We begin with an antibody Fv, a paired VH and VL, and the way it sits on its target. The target is a ribbon-helix-helix antitoxin domain from Neisseriaceae, a protein from a toxin-antitoxin system. Every structure here, and every gain, loss or tie, is calculated rather than measured.

Target sequence: MINKKLEFKVLVMDLDILEKAVEMYNLDPTSNVKFQIINEIEDSLNSATIQSDKYNIEEVFRLGYRLADLENYLQNKGEFDW

Starting design: VH: QVQLQESGPGLVAPSQSLSITCTVSGFSLEYRAVNWVRQPPGKGLEWLGMIRVADTESYNSALKSRLSISKDNSKSQVFLKMNSLHTDDTARYYCARRTRHSSEYWGQGTTLTVSS VL: DIVLTQSPASLSASVGETVTITCRASGNIGKNLAWYQQKQGKSPQLLVYSASNLVDGVPSRFSGSGSGTQYSLKINSLQPEDFGSYYCQHGLNFKYTFGGGTKLEIK

Structure prediction before any mutation:
């Protein structure tokens, strides 16, 4: 596997929940990369710039899937103000 | 309902250290970042710092050497610590939840007076 | 770091007048600008986010506008409850900054 850094921007519904999803991803022993949020802009389109320590597009997709799972979990838990 | 409440010592001598606690309810610190802001009497707002979901902190560059922010998720508390107090640190200190654009929550603030 | 310069620092106006408060950024901030209102003795309250979006429950007599480095808060037909201080605010790279504030006083 070639180790190259990856940097990408995402648009999300909630920046705090993105931060939680990244934390959980990095703590999961099955994850093959670590992500770091290096910039956030709170505007009408919440955006974040994320770096990965290795180039692996599959892991970027998996992070998105984990974010959606976390959002669903929190909605089903009730009483969130997003 | 979301609430934040600051508590602190009220009066502290110069050169001493400050500890202010923000106690939150109605949300989890596991999922929400919290900001600290102060306001000297008759003056404007000054952002001090933030503790984020992953216990990562950011600070006002001018004050960073004297500030420390931490939290205890299980106690629903955020802590602001400031060293080497000056009379210029006299202010009302607020904690505020970082929130989505359509909602915003601040504590009522607590007054710190630094006087000999 | 971005510096926010508000003007005027203070403003006297009568109930029923229309006022405009400005905030100039030291560089392009892409509409990432908020406006806060602080009434005497109260904590600040968010009025506008992303330069022009009103927070739910804020009266429609408030409006925000601007882009790039120049931003404004306009208050049409001032009411007694509108007097107080106003601050612009910008957030970037996990740091926030406030403008110096504008005190709006009853004439």
């Amino acid at each position: 596997m070639i180790n190259k850094k990856l940097e990408f921007k995402v648009l999300v519904m909630d920046l705090d929940i993105l931060e939680k999803a990244v934390e959980m991803y990095n703590l999961d022993p099955t994850s093959n990369v670590k992500f770091q949020i290096i910039n956030e802009i709170e505007d009408s389109l919440n955006s974040a710039t994320i770096q990965s320590d290795k180039y692996n597009i599959e892991e970027v997709f998996r992070l998105g899937y984990r974010l959606a799972d976390l959002e669903n979990y929190l909605q089903n838990k009730g009483e969130f103000d997003w | 309902q979301v609430q934040l409440q600051e508590s602190g010592p009220g009066l502290v001598a110069p050169s001493q250290s400050l500890s202010i606690t923000c106690t939150v309810s109605g949300f989890s610190l596991e999922y929400r970042a919290v900001n600290w802001v102060r306001q000297p009497p008759g003056k404007g707002l000054e952002w001090l710092g933030m503790i984020r979901v992953a216990d990562t902190e950011s600070y006002n560059s001018a004050l960073k050497s004297r500030l420390s922010i931490s939290k205890d998720n299980s106690k629903s508390q955020v802590f602001l610590k400031m060293n080497s107090l000056h009379t210029d640190d006299t202010a009302r200190y607020y904690c505020a939840r970082r929130t989505r654009h359509s909602s915003e929550y601040w504590g009522q603030g607590t007054t710190l007076t630094v006087s000999s | 770091d971005i510096v926010l310069t508000q003007s005027p620092a203070s403003l006297s106006a009568s109930v029923g007048e229309t006022v405009t408060i400005t905030c100039r950024a030291s560089g392009n901030i892409g509409k990432n600008l908020a406006w806060y209102q602080q009434k005497q003795g109260k904590s600040p309250q968010l009025l506008v986010y992303s330069a022009s979006n009103l927070v739910d429950g804020v009266p429609s007599r408030f409006s925000g506008s601007g882009s790039g480095t120049q931003y404004s808060l306009k208050i049409n037909s001032l009411q007694p409850e509108d007097f107080g201080s106003y601050y612009c605010q910008h957030g970037l790279n996990f740091k926030y900054t406030f403008g110096g504030g504008t005190k709006l006083e009853i004439k």

Residues prefixed H: or L: belong to the binder's heavy or light chain, numbered sequentially along each chain; residues without a prefix belong to the target.

What does the binder face? Mostly acid: Asp14, Asp16, Glu19, Glu40, Glu42 and Asp81 all lie at the modelled interface, with Lys20 as a basic exception. The heavy chain answers with arginines. H:Arg32 in CDR-H1 forms salt bridges with Asp14, Asp16 and Asp81; in CDR-H3, H:Arg98 pairs with Asp16, Glu19 and Glu40, and H:Arg97 with Asp81. H:Arg100 rests against Trp82, and H:Arg52 in CDR-H2 against Glu19. Around Lys20, H:Glu30 supplies a negative charge and H:Tyr31 an aromatic face. The light chain covers the strand and the loop after it: L:Phe94 lies against Ile37, Ile38, Asn39 and Glu40, L:Tyr96 hydrogen-bonds to Glu42, and L:Ser50 hydrogen-bonds to the backbone of Ser44.

Now suppose two neighbors in CDR-H1 change together, H:E30Y and H:Y31N. How does the mutant compare with the parent sequence?

Prediction: it is far inferior by the score, and the parent sequence stands. H:Glu30 had a salt bridge with Lys20, and H:Tyr31 touched Ile17, Lys20 and Leu74. The mutant has no reliable modelled pose, so its new contacts can't be read. Losing the negative charge beside Lys20 is a likely cost, though the two mutations can't be separated.

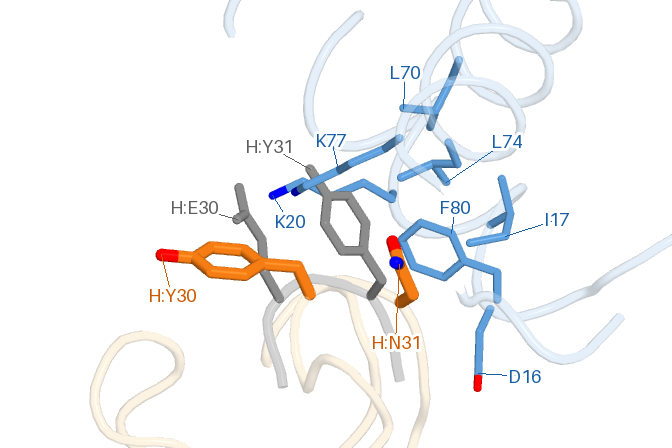
Close-up of H:E30Y and H:Y31N laid onto the earlier design's pose, old side chains gray, new ones orange and target residues blue, including Ile17, Lys20 and Leu74. Throughout, dashed lines are the polar contacts of just the one model drawn; the text goes by what most predictions agree on, which may be fewer bonds.

What if H:R52L in CDR-H2 is paired with H:H101Y in CDR-H3?

Prediction: the mutant is strongly disfavored by the calculation, and nothing is carried forward. H:Arg52 lay against Glu19, while H:His101 only grazed Asp43. Leucine can't offer a charge to Glu19, which may matter here, but the mutant's placement is too uncertain to show what either new residue does.

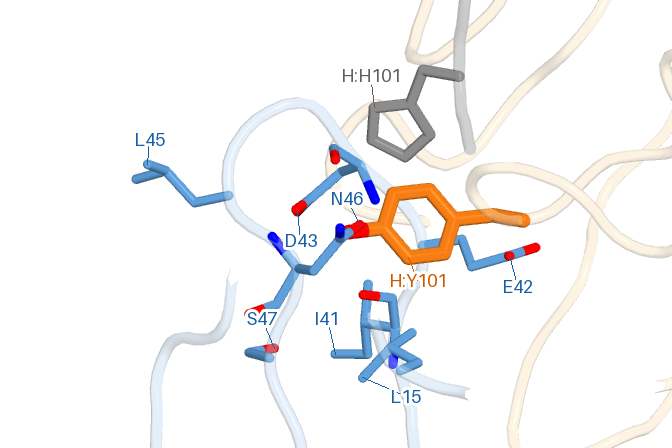
Close-up of H:H101Y laid onto the earlier design's pose, with target residues including Glu42, Asp43 and Asn46.

The target is acidic, so would another lysine help? Consider H:A54K in CDR-H2, made together with H:R97Q in CDR-H3.

Prediction: this mutant is inferior by the score, and the parent sequence is kept. H:Ala54 sat against Glu23; H:Lys54 makes only slight contact with Glu19 and Glu23. H:Gln97 has no steady partner where H:Arg97 held Asp81, and H:Arg32 loses its own salt bridge with Asp81. H:Arg100 does gain a hydrogen bond to the backbone of Asp81. A plausible reading is that the charge pairing lost at Asp81 outweighs what the lysine brings.

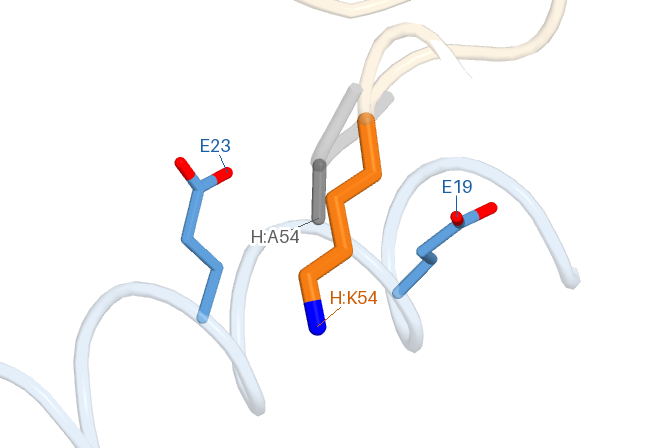
Close-up of H:A54K, with target residues Glu19 and Glu23.

Next come H:Y31R in CDR-H1 and H:R52F in CDR-H2: one arginine arrives as another leaves. Is that an even trade?

Prediction: no, the mutant is far inferior by the score, and the parent sequence remains. H:Tyr31 had touched Ile17, Lys20 and Leu74, and H:Arg52 had touched Glu19. An arginine at position 31 would put a positive charge near Lys20, probably a poor match. With no dependable pose, that stays a suspicion, and the share of each mutation is unknown.

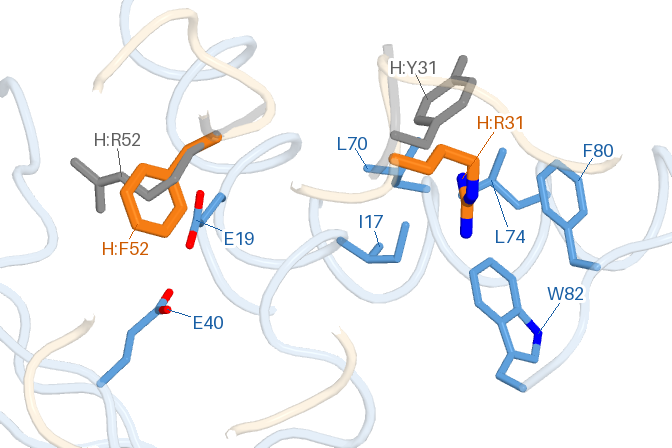
Close-up of H:Y31R and H:R52F laid onto the earlier design's pose, with target residues including Ile17, Glu19, Glu40 and Leu74.

Could a small polar residue serve at position 52? The mutant carries H:R52S in CDR-H2 and L:N53I in CDR-L2.

Prediction: it is heavily disfavored by the calculation, so neither mutation is kept. H:Arg52 had its contact with Glu19; L:Asn53 brushed Ser44. Serine is shorter and uncharged, which may leave Glu19 poorly matched. Again the modelled pose is unreliable, and the isoleucine may share the blame.

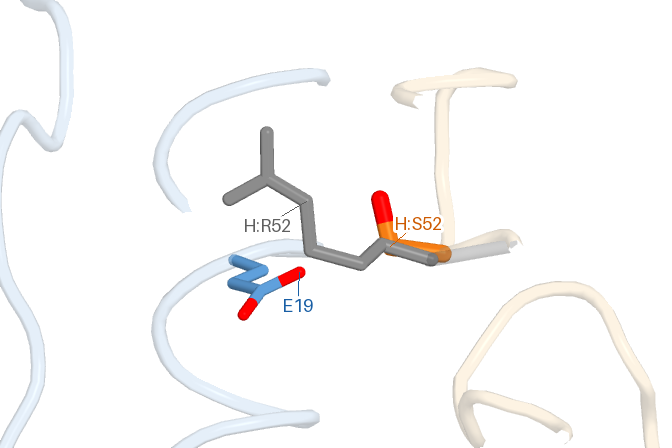
Close-up of H:R52S laid onto the earlier design's pose, with target residue Glu19.

How much can a single hydroxyl group change? Try L:F94Y in CDR-L3, alongside H:T99H in CDR-H3.

Prediction: the mutant is inferior by the score, and the parent sequence holds. L:Tyr94 gains a hydrogen bond to Glu40 and stays against it, but gives up the contacts L:Phe94 had with Ile37, Ile38 and Asn39. H:Thr99 had only a light touch on Glu42, and H:His99 has no lasting contact. Perhaps the nonpolar contact lost is worth more than the hydrogen bond gained.

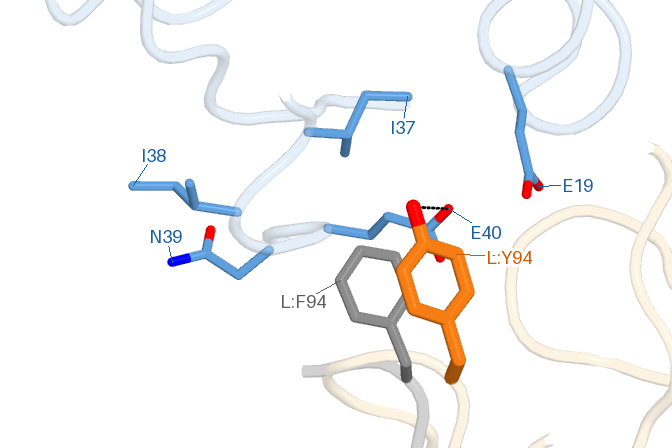
Close-up of L:F94Y, with target residues Glu19, Ile37, Ile38, Asn39 and Glu40.

Suppose two weakly engaged positions receive larger side chains: H:S103H in CDR-H3 and L:N53R in CDR-L2. What follows?

Prediction: the mutant is neutral by the score, about level with the parent sequence, which is retained. H:His103 now meets Trp82, L:Arg53 hydrogen-bonds to Ser44 and rests against it, and H:Arg100 gains a salt bridge with Asp14. Against this, H:Arg98 loses contact with Glu42. The contacts alone don't explain why such additions bring no predicted benefit.

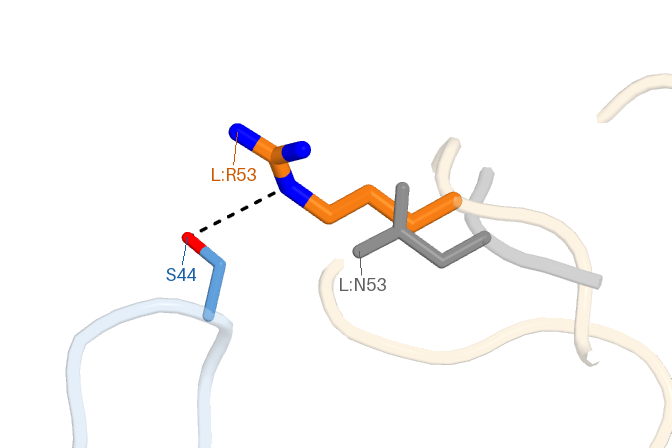
Close-up of L:N53R, with target residue Ser44.

Now H:A33S adds a hydroxyl group in CDR-H1, while H:S102R adds a positive charge in CDR-H3. Where does this mutant land?

Prediction: it is superior by the score, and both mutations are carried into a new parent sequence. The backbone of H:Ala33 already hydrogen-bonded to Asp16; H:Ser33 keeps that bond and adds one from its side chain. H:Ser102 had no steady contact, whereas H:Arg102 forms a salt bridge with Glu42 and hydrogen-bonds to its backbone. H:Tyr31 loses contact with Ile17. Both new side chains suit acidic partners, a likely reason for the gain, but their contributions aren't separated.

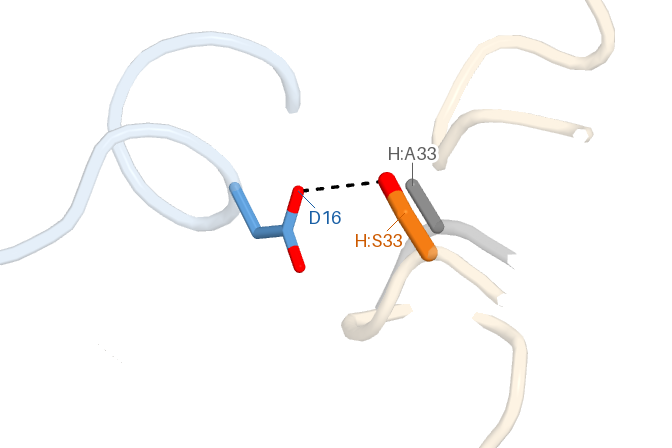
Close-up of H:A33S, with target residue Asp16.

Does the new parent sequence treat L:F94Y differently? This time it comes with H:T99N.

Prediction: the mutant is inferior by the score, and the parent sequence stays. L:Tyr94 still lies against Glu40, as L:Phe94 does in this parent, and H:Asn99 merely grazes Asp81. The larger changes are elsewhere: H:Arg98 loses its salt bridges with Glu19 and Glu40, and H:Arg100 loses a hydrogen bond to the backbone of Met13. Weaker charge pairing probably contributes, though neither mutation can be blamed alone.

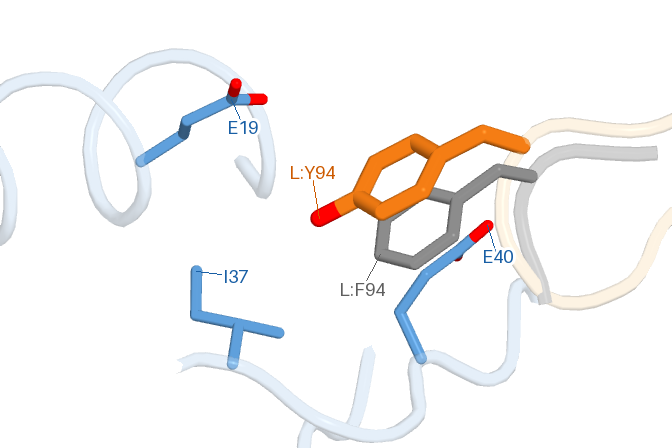
Close-up of L:F94Y in the later parent sequence, with target residues Glu19, Ile37 and Glu40.

What happens when one mutation removes a charge and the other adds one? Take H:E30Q in CDR-H1 with L:S50R in CDR-L2.

Prediction: this combination is disfavored by the calculation, and neither mutation is adopted. H:Gln30 keeps a hydrogen bond to Lys20 but not the salt bridge. L:Arg50 gains a salt bridge with Asp43 and remains against Asp43 and Ser44, giving up the hydrogen bond to the backbone of Ser44. L:Asn93 also loses its hydrogen bond to Asn39. The missing charge at position 30 may account for part of the loss.

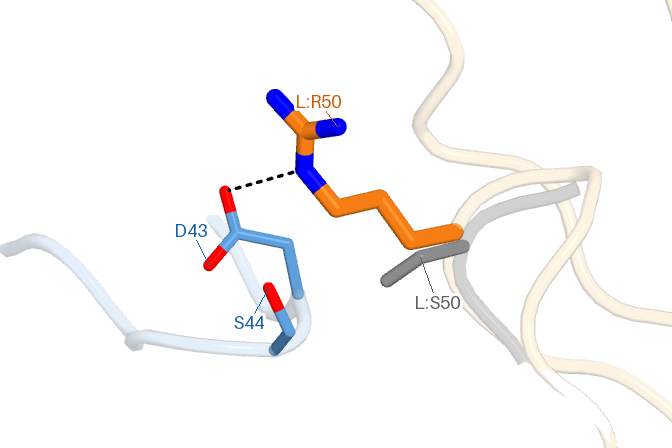
Close-up of L:S50R, with target residues Asp43 and Ser44.

If tyrosine at light-chain position 94 has been tried, what about arginine? The mutant joins L:F94R in CDR-L3 to L:K31R in CDR-L1.

Prediction: it is superior by the score, and both mutations enter the parent sequence. L:Arg94 forms salt bridges with Asp16, Glu19 and Glu40 while also contacting Leu15. H:Arg98 loses its salt bridges with those same three acids, but H:Arg52 gains one with Glu40, and H:Ala54 closes on Glu19. A positive charge amid several acids is a sensible explanation. L:Arg31, like the lysine before it, has no steady target contact, so its part is unclear.

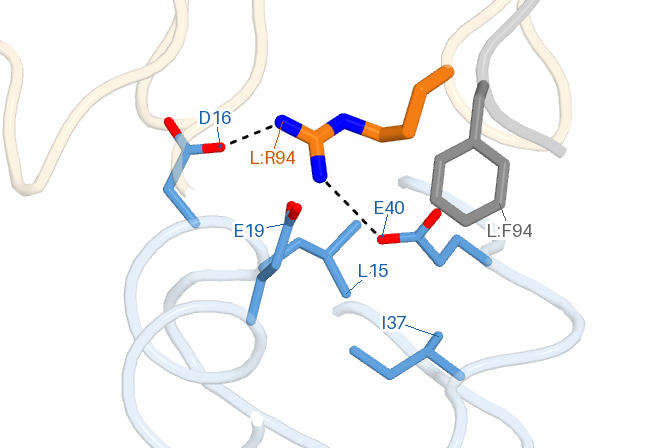
Close-up of L:F94R, with target residues Leu15, Asp16, Glu19, Ile37 and Glu40.

How much rests on the light chain's polar groups near the loop? Try L:S50A in CDR-L2 with L:Y96P in CDR-L3.

Prediction: the mutant is far inferior by the score, and the parent sequence is unchanged. L:Ala50 still touches Asp43 and Ser44 but loses the hydrogen bond to Asp43. L:Pro96 has no lasting contact, where L:Tyr96 both hydrogen-bonded to Glu42 and lay against it. L:Asn32 gains a hydrogen bond to the backbone of Glu42, evidently not enough. Losing polar side chains beside two acids is a probable cause.

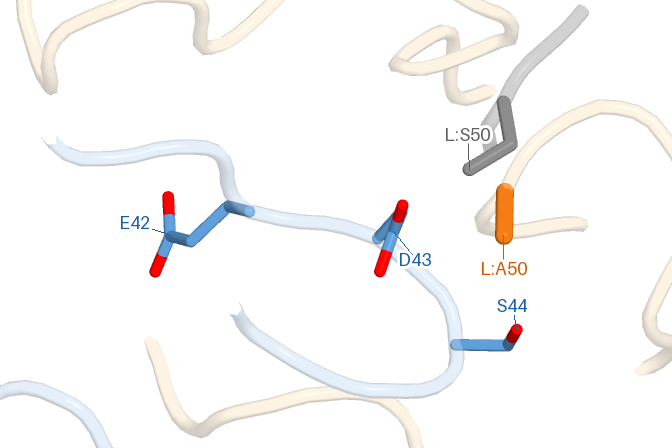
Close-up of L:S50A, with target residues Glu42, Asp43 and Ser44.

Can asparagine do useful work in CDR-H3? Here are H:T99N and H:R100N together.

Prediction: the mutant is neutral by the score, and the parent sequence is kept. H:Asn99 hydrogen-bonds to Asp81 and to its backbone. H:Asn100 leaves Trp82 but hydrogen-bonds to Asn46 and to the backbone of Met13. The new polar contacts may roughly offset the lost contact with Trp82.

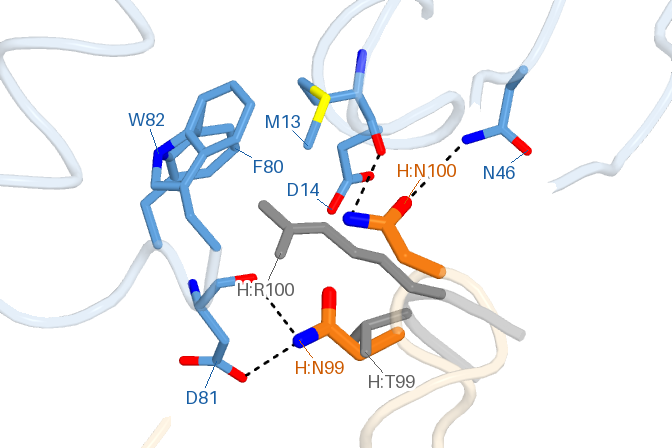
Close-up of H:T99N and H:R100N, with target residues including Met13, Asn46, Asp81 and Trp82.

Does it matter where an arginine sits? This mutant removes one from CDR-H1 with H:R32S and adds one in CDR-L3 with L:L92R.

Prediction: it is inferior by the score, and the parent sequence remains. H:Arg32 had salt bridges with Asp14 and Asp81; H:Ser32 just reaches Asp16. H:Arg97 also loses its salt bridge with Asp81. Meanwhile L:Arg92 makes only a glancing contact with Glu40. The charge removed was well paired and the charge added is not, which fits the result.

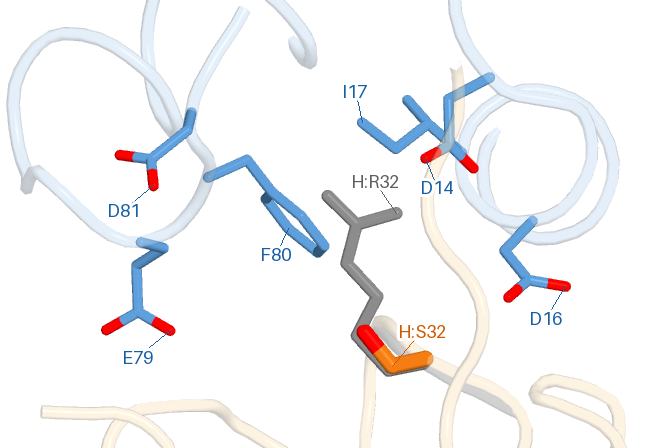
Close-up of H:R32S, with target residues including Asp14, Asp16 and Asp81.

In CDR-L3, can smaller or plainer side chains stand in? The mutations are L:N93S and L:Y96L.

Prediction: the pair is strongly disfavored by the calculation, and neither is carried forward. L:Asn93 touched and hydrogen-bonded to Asn39, with further hydrogen bonds to Glu40; L:Ser93 keeps only one to Glu40. L:Leu96 loses the Glu42 contacts altogether. H:Tyr31 gains contact with Leu70. Leucine can't hydrogen-bond through its side chain, a likely part of the penalty.

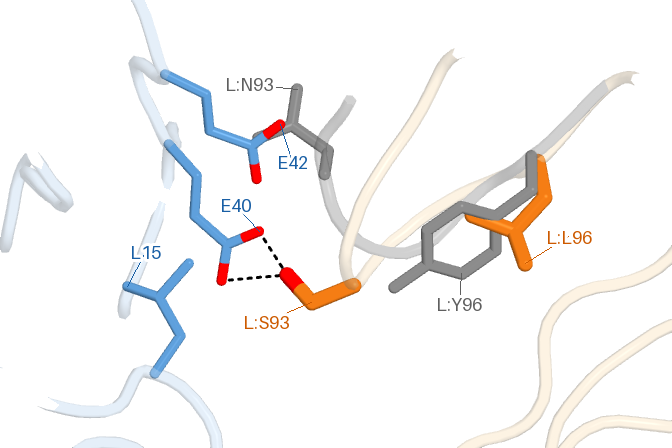
Close-up of L:N93S and L:Y96L, with the old binder laid onto the new pose and target residues Leu15, Glu40 and Glu42.

What if the arginine moves one place along CDR-H1, through H:R32Y and H:S33R?

Prediction: the mutant is far inferior by the score, and the parent sequence stays. H:Arg33 looks impressive, with salt bridges to Asp16, Glu19, Glu40 and Glu42. Yet H:Tyr32 gives up Asp14 and Asp81 for a hydrogen bond to the backbone of Glu79, H:Arg52 loses its salt bridge with Glu40, and H:Ala54 loses its contacts with Glu19. Perhaps the new arginine competes for acids that are already paired.

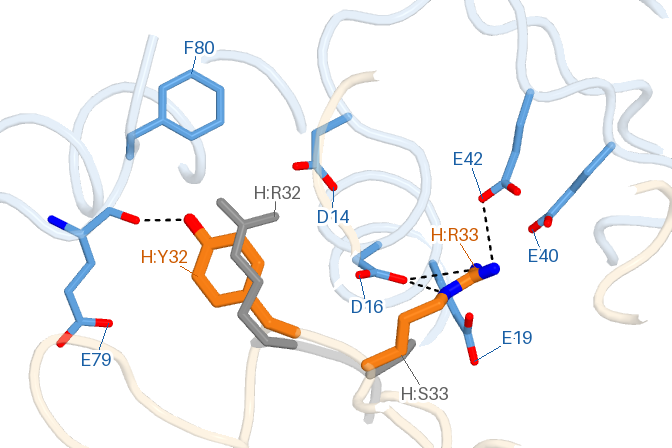
Close-up of H:R32Y and H:S33R, with target residues including Asp14, Asp16, Glu19, Glu40 and Glu42.

How much does the aromatic ring at heavy-chain position 31 contribute? Consider H:Y31A with L:N32T in CDR-L1.

Prediction: this mutant is far inferior by the score, and neither mutation is kept. H:Tyr31 lay against Lys20 and Leu74; H:Ala31 only skims Asp16 and Ile17. H:Glu30 loses its salt bridge with Lys20 as well. L:Thr32 has the same light contacts with Ile41 and Glu42 as L:Asn32. The missing aromatic surface is the likelier cause, though the test doesn't isolate it.

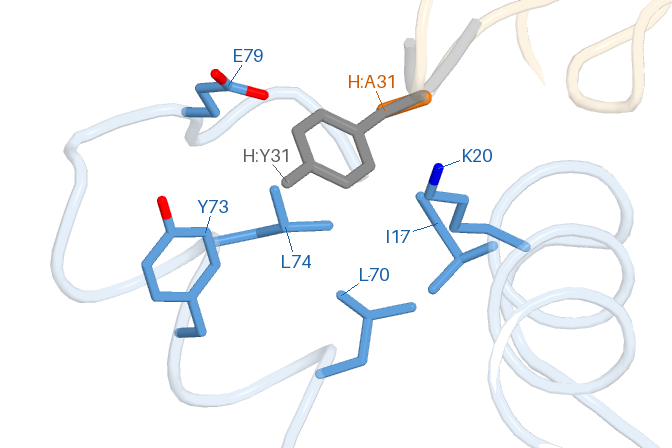
Close-up of H:Y31A, with target residues including Ile17, Lys20, Leu70 and Leu74.

Finally, L:S50P in CDR-L2 and L:N93L in CDR-L3 replace two polar residues. What does that cost?

Prediction: a great deal; the mutant is strongly disfavored by the calculation, and the parent sequence stands. L:Pro50 still touches Asp43 without the hydrogen bond. L:Leu93 rests against Asn39 but loses every hydrogen bond L:Asn93 made to Asn39 and Glu40. L:Tyr49 gains contact with Glu42, which doesn't rescue the score. Nonpolar side chains probably suit these polar partners badly.

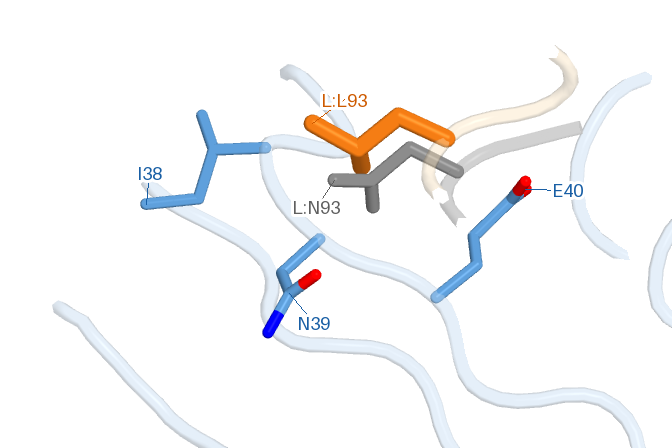
Close-up of L:N93L, with target residues Ile38, Asn39 and Glu40.

The overall best is therefore the parent sequence carrying H:A33S, H:S102R, L:K31R and L:F94R, and it is far superior by the score to the starting design.

Final design: VH: QVQLQESGPGLVAPSQSLSITCTVSGFSLEYRSVNWVRQPPGKGLEWLGMIRVADTESYNSALKSRLSISKDNSKSQVFLKMNSLHTDDTARYYCARRTRHRSEYWGQGTTLTVSS VL: DIVLTQSPASLSASVGETVTITCRASGNIGRNLAWYQQKQGKSPQLLVYSASNLVDGVPSRFSGSGSGTQYSLKINSLQPEDFGSYYCQHGLNRKYTFGGGTKLEIK

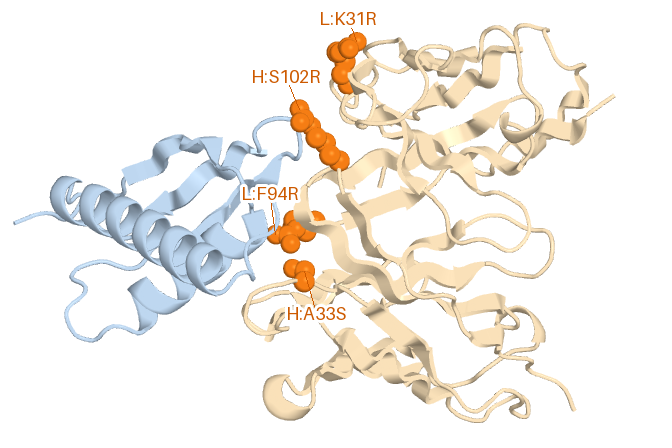
The whole final complex, target pale blue and binder pale orange, with the side chains that differ from the start as orange spheres.

So what does this target want from a binder? The predictions favor positive charge placed precisely among its acids: H:Arg32 for Asp14 and Asp81, H:Arg97 for Asp81, H:Arg52 for Glu19 and Glu40, and L:Arg94 for Asp16, Glu19 and Glu40. At H:33 they favor a small serine beside Asp16 over arginine. Near Lys20 they favor keeping the acid H:Glu30 and the aromatic H:Tyr31. On the light chain they favor polar residues that can hydrogen-bond: L:Ser50, L:Asn93 and L:Tyr96.

What is best avoided? Swapping those arginines for neutral residues, putting nonpolar side chains at L:50, L:93 or L:96, and assuming that any extra positive charge helps; H:A54K, L:S50R, L:L92R and H:S33R all appear in losing mutants. Some doubt remains, because every mutant combines two mutations. H:Arg102 arrives in a favored pair, but its Glu42 contact is not among the final design's main predicted contacts, and H:Arg100 seems replaceable when H:Thr99 changes with it. These are predicted preferences, and whether the design binds is still unknown.